# Tuning an antibody Fv against a bacterial enzyme

The target is a bacterial secondary thiamine-phosphate synthase enzyme.

Target sequence: MFKTIDIKTTEQYQMYEILEEIKRIVSESGVLYGIVIVHVPHATAALTLNKNYDPVVQKDIIEKLKDIVPKDGNYLHIEGNSDAHIKASLFGNTETLIIENGRVELGMFQSIFLCEFDGPRKRKINIKVLEG

Starting Fv, numbered sequentially along each chain: VH: EVQLVQSGAEVKKPGSSVKVSCKASGYTFNDYKISWVRQAPGQGLEWMGVIRPKRDITNYAQKFQGRVTITADESTSTAYMELSSLRSEDTAVYYCARPTERSAYIALYWGQGTLVTVSS VL: NFMLTQPHSVSESPGKTVTISCTRSSGDIFYNDVQWYQQRPGSAPTTVIYEDDKRLSGVPDRFSGSIDSSSNSASLTISGLKTEDEADYYCQSKDEIIDSMVFGGGTKLTVL

Structure prediction before any mutation:
């Protein structure tokens, strides 16, 4: 089963929780045991699994990424958004989640986020559900 | 108010070069790229290249590679496009444009244009 | 490397609505933003729409842009047509492979 999600991000840096959309797609698939692959087909956005109930953790992640990979780092890319490319490369663009008894298996308070590093932008998320 | 003011019209002979200026105002010059687009009489728009004034990073359309040089002078907030080895088919109006901050390839503001006539 | 195809001309009466299409020949139109430029005879182009559907400041809200992924196309819609809208309209997108601006051939809008 293959589905896409379209998200319009609203900030330059944004962590957007996507777990509920993934749960809905897994439920619609009828798959009880298998995997779901989540893929961001963008060079300046990424995915991460992290804590969802405390927004301060998300803020700390973003602020520390800005410190490690500054916006103005004297980069060579004509577009001037090399920092976003580097941040996205550090996080990666694909996550694999486990489906057990029709449920997406995650740790307590663990969720999945689209990480925007060059927003606001229109972003696509690919979701593939495999029985297994 | 963002303004791009270009140099005046020029008449050139084949084989010579032309250098068109584009003076920018109303924003911080180094924060934005400057793109160059030309239009032959009765024809559509054709992209030539772009400069990121910060670090003087350029990208040129393949058609013009080796003939076009785009430069920028931060102290005067002015971009330049020089086209060498001119031919009659280079007769066109040459425009500078300021793109978005995030993309070199999304033009927002345009200069008034500079007519370059190449006549033999 | 792709082309953007526009109709050569369109016409419509004042007060009506016109839509100008822009079809991308290869690659998914979703991934690169579409711009629309207006050019009156003897004048420089001006930006009407950028990033698919955003109006530049000062552009009337009767101008709108949209993307249709199923037809791999973009559209410029002008409602409440005025005689001042008579111009050439160009769509434009980025070629991600060679990092260049690619323009459509242009559409002459006549307001009858």
């Amino acid at each position: 089963m293959f589905k896409t999600i379209d998200i319009k991000t609203t900030e330059q840096y944004q962590m957007y929780e996507i777990l509920e959309e993934i749960k809905r797609i897994v439920s619609e698939s009828g798959v009880l045991y298998g995997i779901v692959i989540v893929h961001v087909p963008h060079a300046t956005a990424a995915l991460t699994l992290n804590k969802n109930y405390d927004p301060v953790v998300q803020k700390d992640i973003i602020e520390k990424l800005k410190d490690i990979v500054p916006k103005d780092g004297n980069y060579l890319h004509i577009e001037g958004n090399s920092d976003a490319h580097i941040k996205a490369s550090l996080f990666g663009n694909t996550e694999t989640l486990i489906i057990e008894n029709g449920r997406v298996e995650l740790g307590m308070f663990q969720s999945i986020f689209l990480c925007e590093f060059d927003g606001p932008r229109k972003r696509k998320i690919n979701i593939k559900v495999l029985e297994g | 108010e963002v303004q791009l003011v270009q140099s005046g019209a020029e008449v050139k002979k084949p084989g010579s070069s032309v250098k068109v200026s584009c003076k920018a105002s109303g924003y911080t010059f180094n924060d934005y790229k400057i793109s160059w687009v030309r239009q032959a009489p009765g024809q559509g728009l054709e992209w030539m290249g772009v400069i990121r004034p910060k670090r003087d990073i350029t990208n040129y359309a393949q058609k013009f590679q080796g003939r076009v040089t785009i430069t920028a002078d931060e102290s005067t907030s002015t971009a330049y496009m020089e086209l060498s080895s001119l031919r009659s088919e280079d007769t066109a109006v040459y425009y500078c444009a300021r793109p978005t901050e995030r993309s070199a390839y999304i033009a927002l503001y345009w200069g008034q244009g500079t007519l370059v006539t190449v006549s033999s | 490397n792709f082309m953007l195809t526009q109709p050569h001309s369109v016409s419509e009466s004042p007060g009506k609505t016109v839509t100008i299409s822009c079809t991308r020949s290869s690659g998914d139109i979703f991934y690169n933003d579409v711009q629309w430029y207006q050019q009156r005879p003897g004048s420089a182009p001006t930006t009407v729409i950028y990033e698919d559907d955003k109006r530049l400041s000062g552009v009337p809200d009767r101008f709108s842009g949209s993307i249709d992924s199923s037809s791999n196309s973009a559209s410029l819609t002008i409602s409440g047509l005025k005689t001042e809208d008579e111009a050439d309209y160009y769509c434009q997108s980025k070629d991600e492979i060679i990092d260049s601006m690619v323009f459509g051939g242009g559409t002459k809008l006549t307001v009858l």

All structures and changes in binding described here are computed predictions, and none has been checked by experiment.

## Trial 1: light Y31F

Light Y31F is predicted to leave binding about the same. In CDR-L1, the tyrosine rests against target loop residues P41 and H42. Phenylalanine keeps these contacts and also reaches target K124, which suggests that the hydroxyl is dispensable. The starting design remains the template, the best design so far, on which the next trial is built.

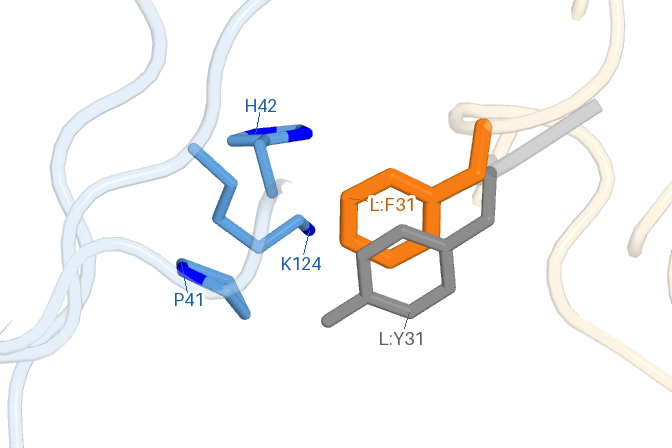
Light Y31F is shown with the old side chain in gray, the new one in orange, and target P41, H42 and K124 in blue. These views use one predicted model apiece and draw its polar contacts as dashes; the text follows the consensus of the predictions, so the two can differ.

## Trial 2: heavy K33D + light Y31T

Heavy K33D + light Y31T is predicted to destabilize the complex severely. Heavy K33, in CDR-H1, lies against target E79 and hydrogen-bonds to its backbone. The variant cannot be placed reliably, so its contacts are unknown. Aspartate may repel E79, and threonine lacks the ring that covers target P41 and H42, so either substitution could be responsible. The template stays.

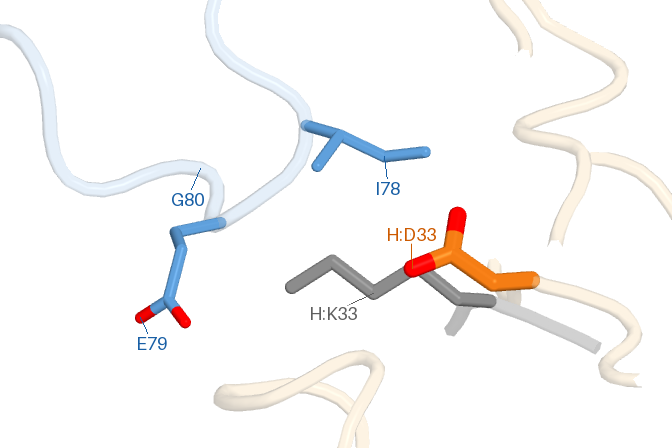
Heavy K33D is shown beside target I78, E79 and G80.

## Trial 3: heavy I57L + light F30W + light D33G

Heavy I57L + light F30W + light D33G is computed to be favorable. Leucine in CDR-H2 preserves the packing against target L76 and I78. Light W30 covers target D6, K122, R123 and K124, as phenylalanine does, and adds a backbone hydrogen bond to K122. Light D33 has no stable partner, and the glycine replacing it only grazes K122.

Elsewhere, heavy R102 gains a salt bridge to target D118, light Y31 hydrogen-bonds to target H42, and light D28 settles against target K124. Heavy V50, A104 and Y105 loosen their hold on target I78 and E79. The gain may come from this broader rearrangement and cannot be assigned to one substitution. All three enter the template.

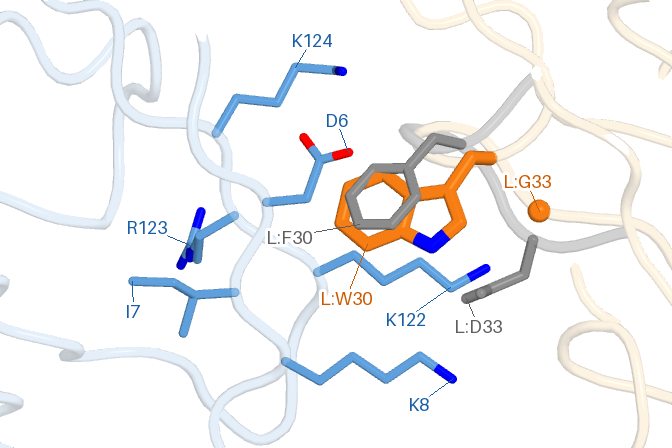
Light F30W + light D33G is shown near target D6 to K8 and K122 to K124, with the old binder laid onto the new pose.

## Trial 4: heavy T58R + heavy R102Y + heavy A104R

Heavy T58R + R102Y + A104R is expected to hurt badly. In the template, R102 of CDR-H3 pairs with target D118 and hydrogen-bonds to the backbone of D118 and G119. Heavy T58 and A104 merely brush target I78 and E79, respectively. No dependable pose emerges for the variant, but tyrosine cannot form the salt bridge, and the new arginines may crowd the target loop. None is kept.

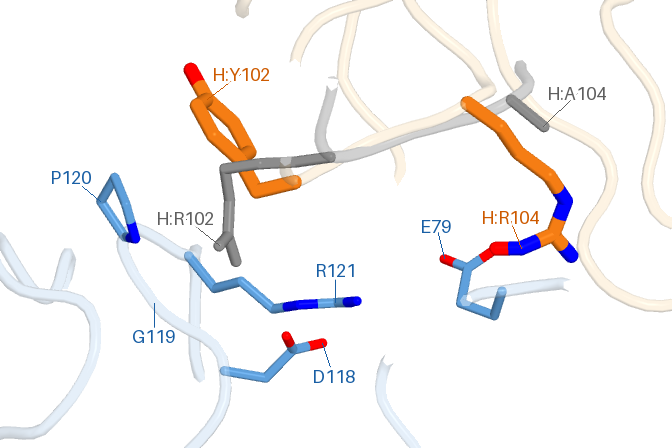
Heavy R102Y + A104R appears with target E79 and D118 to R121.

## Trial 5: heavy K33H + heavy R102S + heavy Y105F

Heavy K33H + R102S + Y105F is predicted to impair binding. Histidine retains contact with target E79 and adds packing on I78 and a hydrogen bond to its backbone. However, the short serine gives up the bonds to target D118 and G119, and phenylalanine loses the tyrosine's faint contact with E79. Like charges also approach each other: light K94 and target R121, and light D99 and target E79. Losing the arginine plausibly costs the most, though this trial does not isolate it. The template is unchanged.

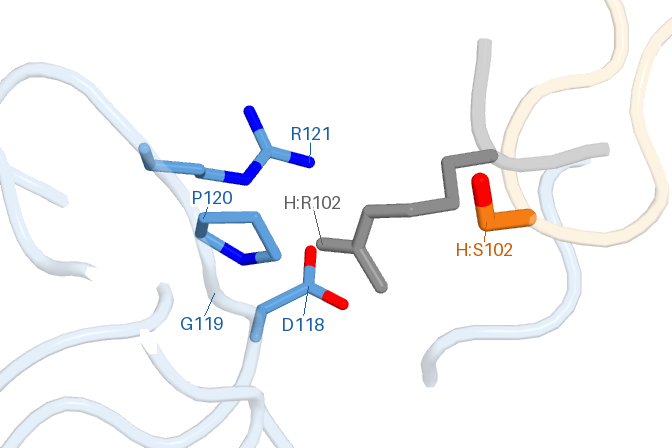
Heavy R102S is drawn with target D118, G119, P120 and R121.

## Trial 6: heavy Y105E + light W30F

Heavy Y105E + light W30F is computed to be strongly unfavorable. In the template, heavy Y105 sits at the edge of target E79, while light W30 lies across target D6 and K122 to K124. The variant's position is too uncertain to show new contacts. Since phenylalanine covers the same patch in the starting design, repulsion between the new glutamate and E79 is the likelier cause. Both substitutions are dropped.

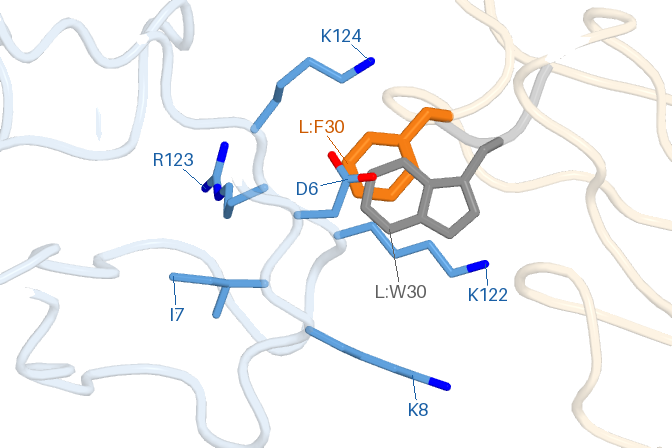
Light W30F is shown against target D6 to K8 and K122 to K124.

## Trial 7: heavy K33S

Heavy K33S is predicted to stabilize the complex. Lysine leans on target E79, whereas serine makes no lasting contact, so the local contacts do not explain the gain. The smaller side chain may let neighboring loops settle differently: heavy E101 gains a salt bridge to target K71, and heavy R102 now meets target Q12.

There are apparent costs. Heavy R55 and R102 lose hydrogen bonds to target N74 and G119, respectively, light D28 stops packing against target K124, and heavy D31 nears the similarly charged target D72. Heavy S33 joins the template.

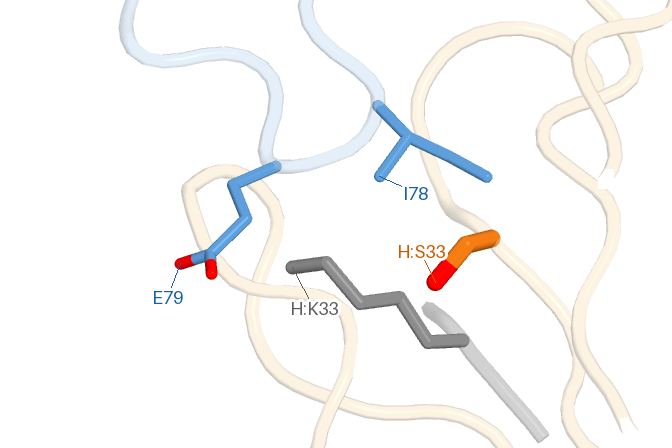
Heavy K33S appears next to target I78 and E79.

## Trial 8: heavy R102K + light W30Y + light K94V

Heavy R102K + light W30Y + light K94V is predicted to impair binding greatly. Heavy R102 now bridges target D83 and D118 while lying against Q12 and N81. Light W30 covers target H42 and K122 to K124, and light K94 in CDR-L3 pairs with target E79.

Without a trustworthy pose, the causes can only be inferred. Lysine lacks arginine's broad hydrogen-bonding group, tyrosine offers less surface than tryptophan, and valine cannot form a salt bridge. The template stands.

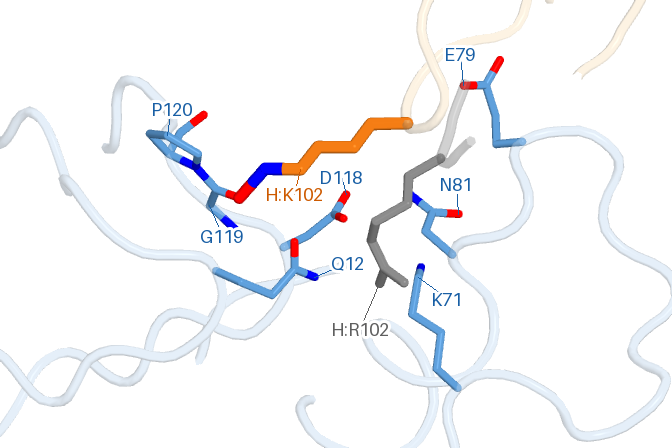
Heavy R102K is shown among target residues including Q12, N81 and D118.

## Trial 9: heavy R102E + light W30E

A large destabilization is predicted for heavy R102E + light W30E. The variant has no well-defined placement, but the template suggests why it suffers. Glutamate at heavy 102 would face the acidic target D83 and D118, turning attraction into repulsion. At light 30 it might suit the basic target stretch K122 to K124, yet it sacrifices aromatic packing. Neither is carried forward.

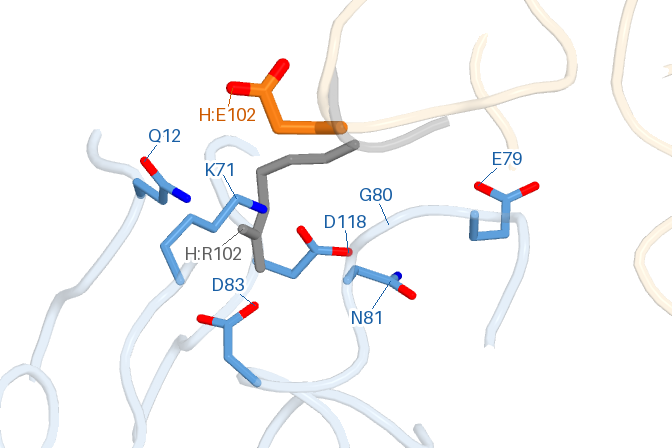
Heavy R102E is drawn with nearby target residues, including Q12, N81, D83 and D118.

## Trial 10: light D53E

Light D53E is computed to be roughly neutral. Both acids form a salt bridge from CDR-L2 to target K8, so this site seems to tolerate the extra length. Heavy D31 also moves away from target D72, without clear benefit. The template keeps light D53.

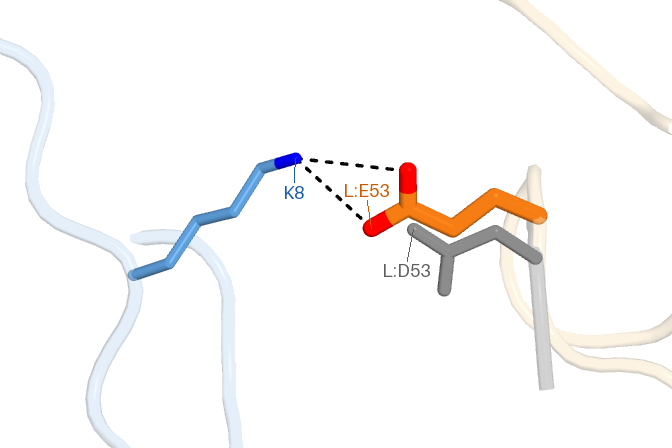
Light D53E is shown with target K8.

## Trial 11: light W30F + light Y31F

Light W30F + Y31F is expected to help. Light F30 keeps the packing along target K122 to K124 and trades H42 for D6. Light Y31 contacts only target H42, whereas F31 also reaches P41 and K124. The paired phenylalanines may share this surface more effectively. Y31F alone is neutral in trial 1, so the gain could reflect W30F, the pairing or the altered template. Both are adopted.

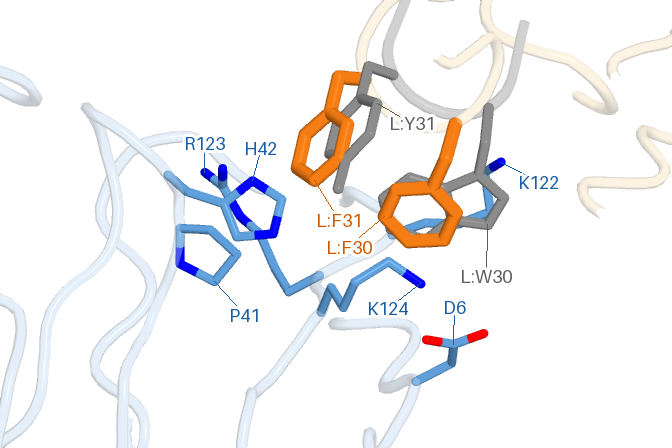
Light W30F + Y31F appears with target D6, P41, H42 and K122 to K124.

## Trial 12: heavy S33F + heavy R55P

Heavy S33F + R55P is predicted to impair binding sharply. Heavy S33 has no steady partner, while R55 in CDR-H2 lies along target N74 and L76 and hydrogen-bonds to the N74 backbone. The variant yields no reliable pose. Proline cannot donate that bond and may distort the loop, and phenylalanine may be too bulky at heavy 33. The template is retained.

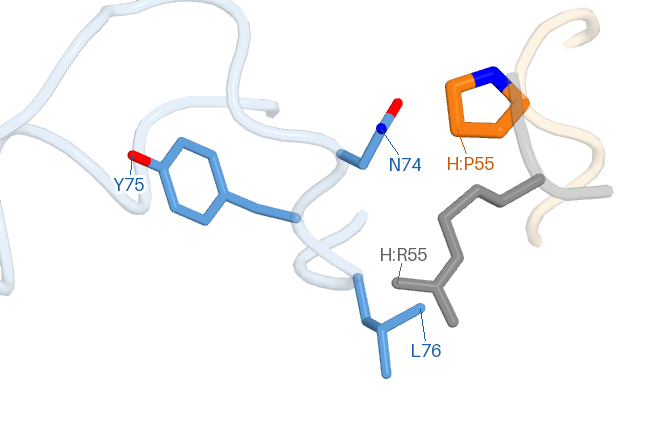
Heavy R55P is shown beside target N74, Y75 and L76.

## Trial 13: heavy V50E + heavy A104Y

Heavy V50E + A104Y is expected to hurt considerably. Both original side chains are small and nonpolar and press against target I78, with A104 also touching target E79. Their replacements cannot be positioned with confidence. Glutamate could bury a charge against I78, and tyrosine may not fit the alanine's space. Neither enters the template.

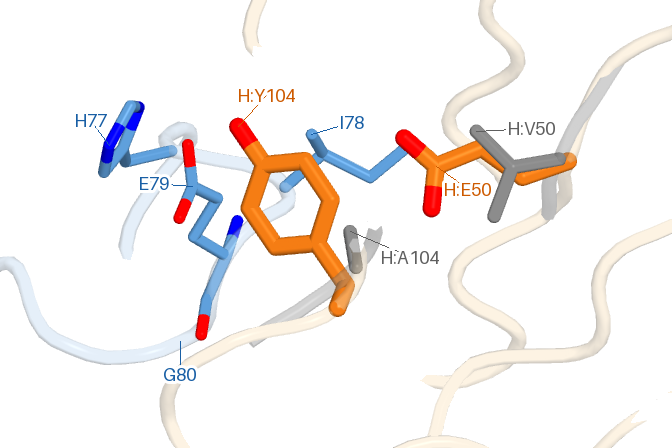
Heavy V50E + A104Y is laid onto the earlier design's pose, beside target H77 to G80.

## Trial 14: heavy L57V + heavy R102K + light D99A

Heavy L57V + heavy R102K + light D99A is computed to be highly unfavorable. Valine still contacts target L76 and I78, and alanine removes a negative charge near target E79. Heavy K102 touches target D118 and bonds to the backbone of D118 and G119, but loses the arginine's salt bridges to D83 and D118 and its packing against Q12 and N81.

The salt bridge from heavy E101 to target K71 also disappears, as do hydrogen bonds from heavy R52 and S103 to the target E79 backbone. Disruption of CDR-H3 by R102K is a plausible cause, although it is never tested alone. The template stays.

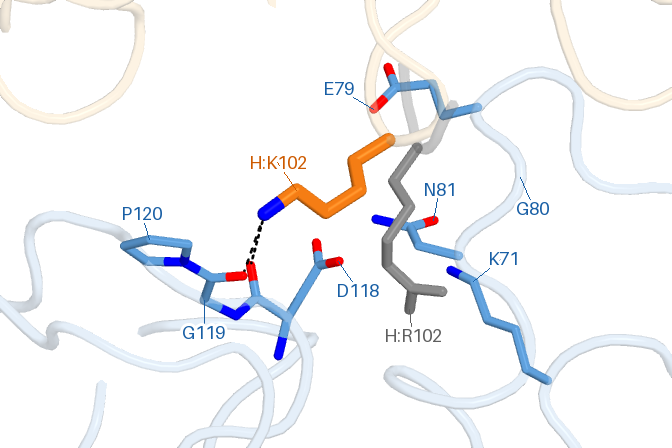
Heavy R102K is shown with target residues including K71, E79, N81, D118 and G119.

## The final design and what the target favors

The best design is the template from trial 11. It carries heavy K33S + I57L and light Y31F + D33G, with light 30 back at phenylalanine. It is predicted to bind far better than the start, with moderate confidence in the modelled interface.

Final sequence: VH: EVQLVQSGAEVKKPGSSVKVSCKASGYTFNDYSISWVRQAPGQGLEWMGVIRPKRDLTNYAQKFQGRVTITADESTSTAYMELSSLRSEDTAVYYCARPTERSAYIALYWGQGTLVTVSS VL: NFMLTQPHSVSESPGKTVTISCTRSSGDIFFNGVQWYQQRPGSAPTTVIYEDDKRLSGVPDRFSGSIDSSSNSASLTISGLKTEDEADYYCQSKDEIIDSMVFGGGTKLTVL

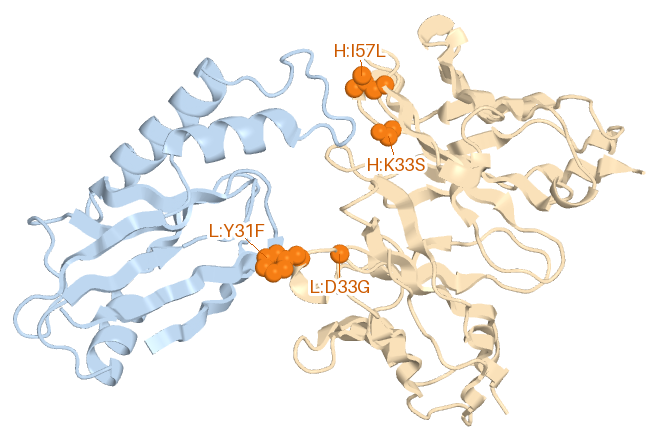
The final complex is shown with the target in pale blue, the binder in pale orange, and side chains that differ from the start as orange spheres.

On the heavy chain, the predictions favor arginine at 102, facing target D83 and D118. Every variant replacing it fares worse, though always alongside other substitutions. They also favor nonpolar packing around target I78 from heavy V50, L57, A104 and Y105, with a small serine rather than lysine at heavy 33. Heavy R52, R55 and S103 hydrogen-bond to the backbone of that target loop, and heavy E101 pairs with target K71.

On the light chain, they favor aromatic rings at 30 and 31, best as paired phenylalanines, over target D6, P41, H42 and K122 to K124. Acids at light 52 and 53 complement target K122 and K8, and light K94 complements target E79.

Judging from the combined substitutions, the predictions argue against new acids near target I78, E79, D83 or D118, bulky side chains at heavy 33 or 104, proline at heavy 55, and removing either CDR-L1 ring.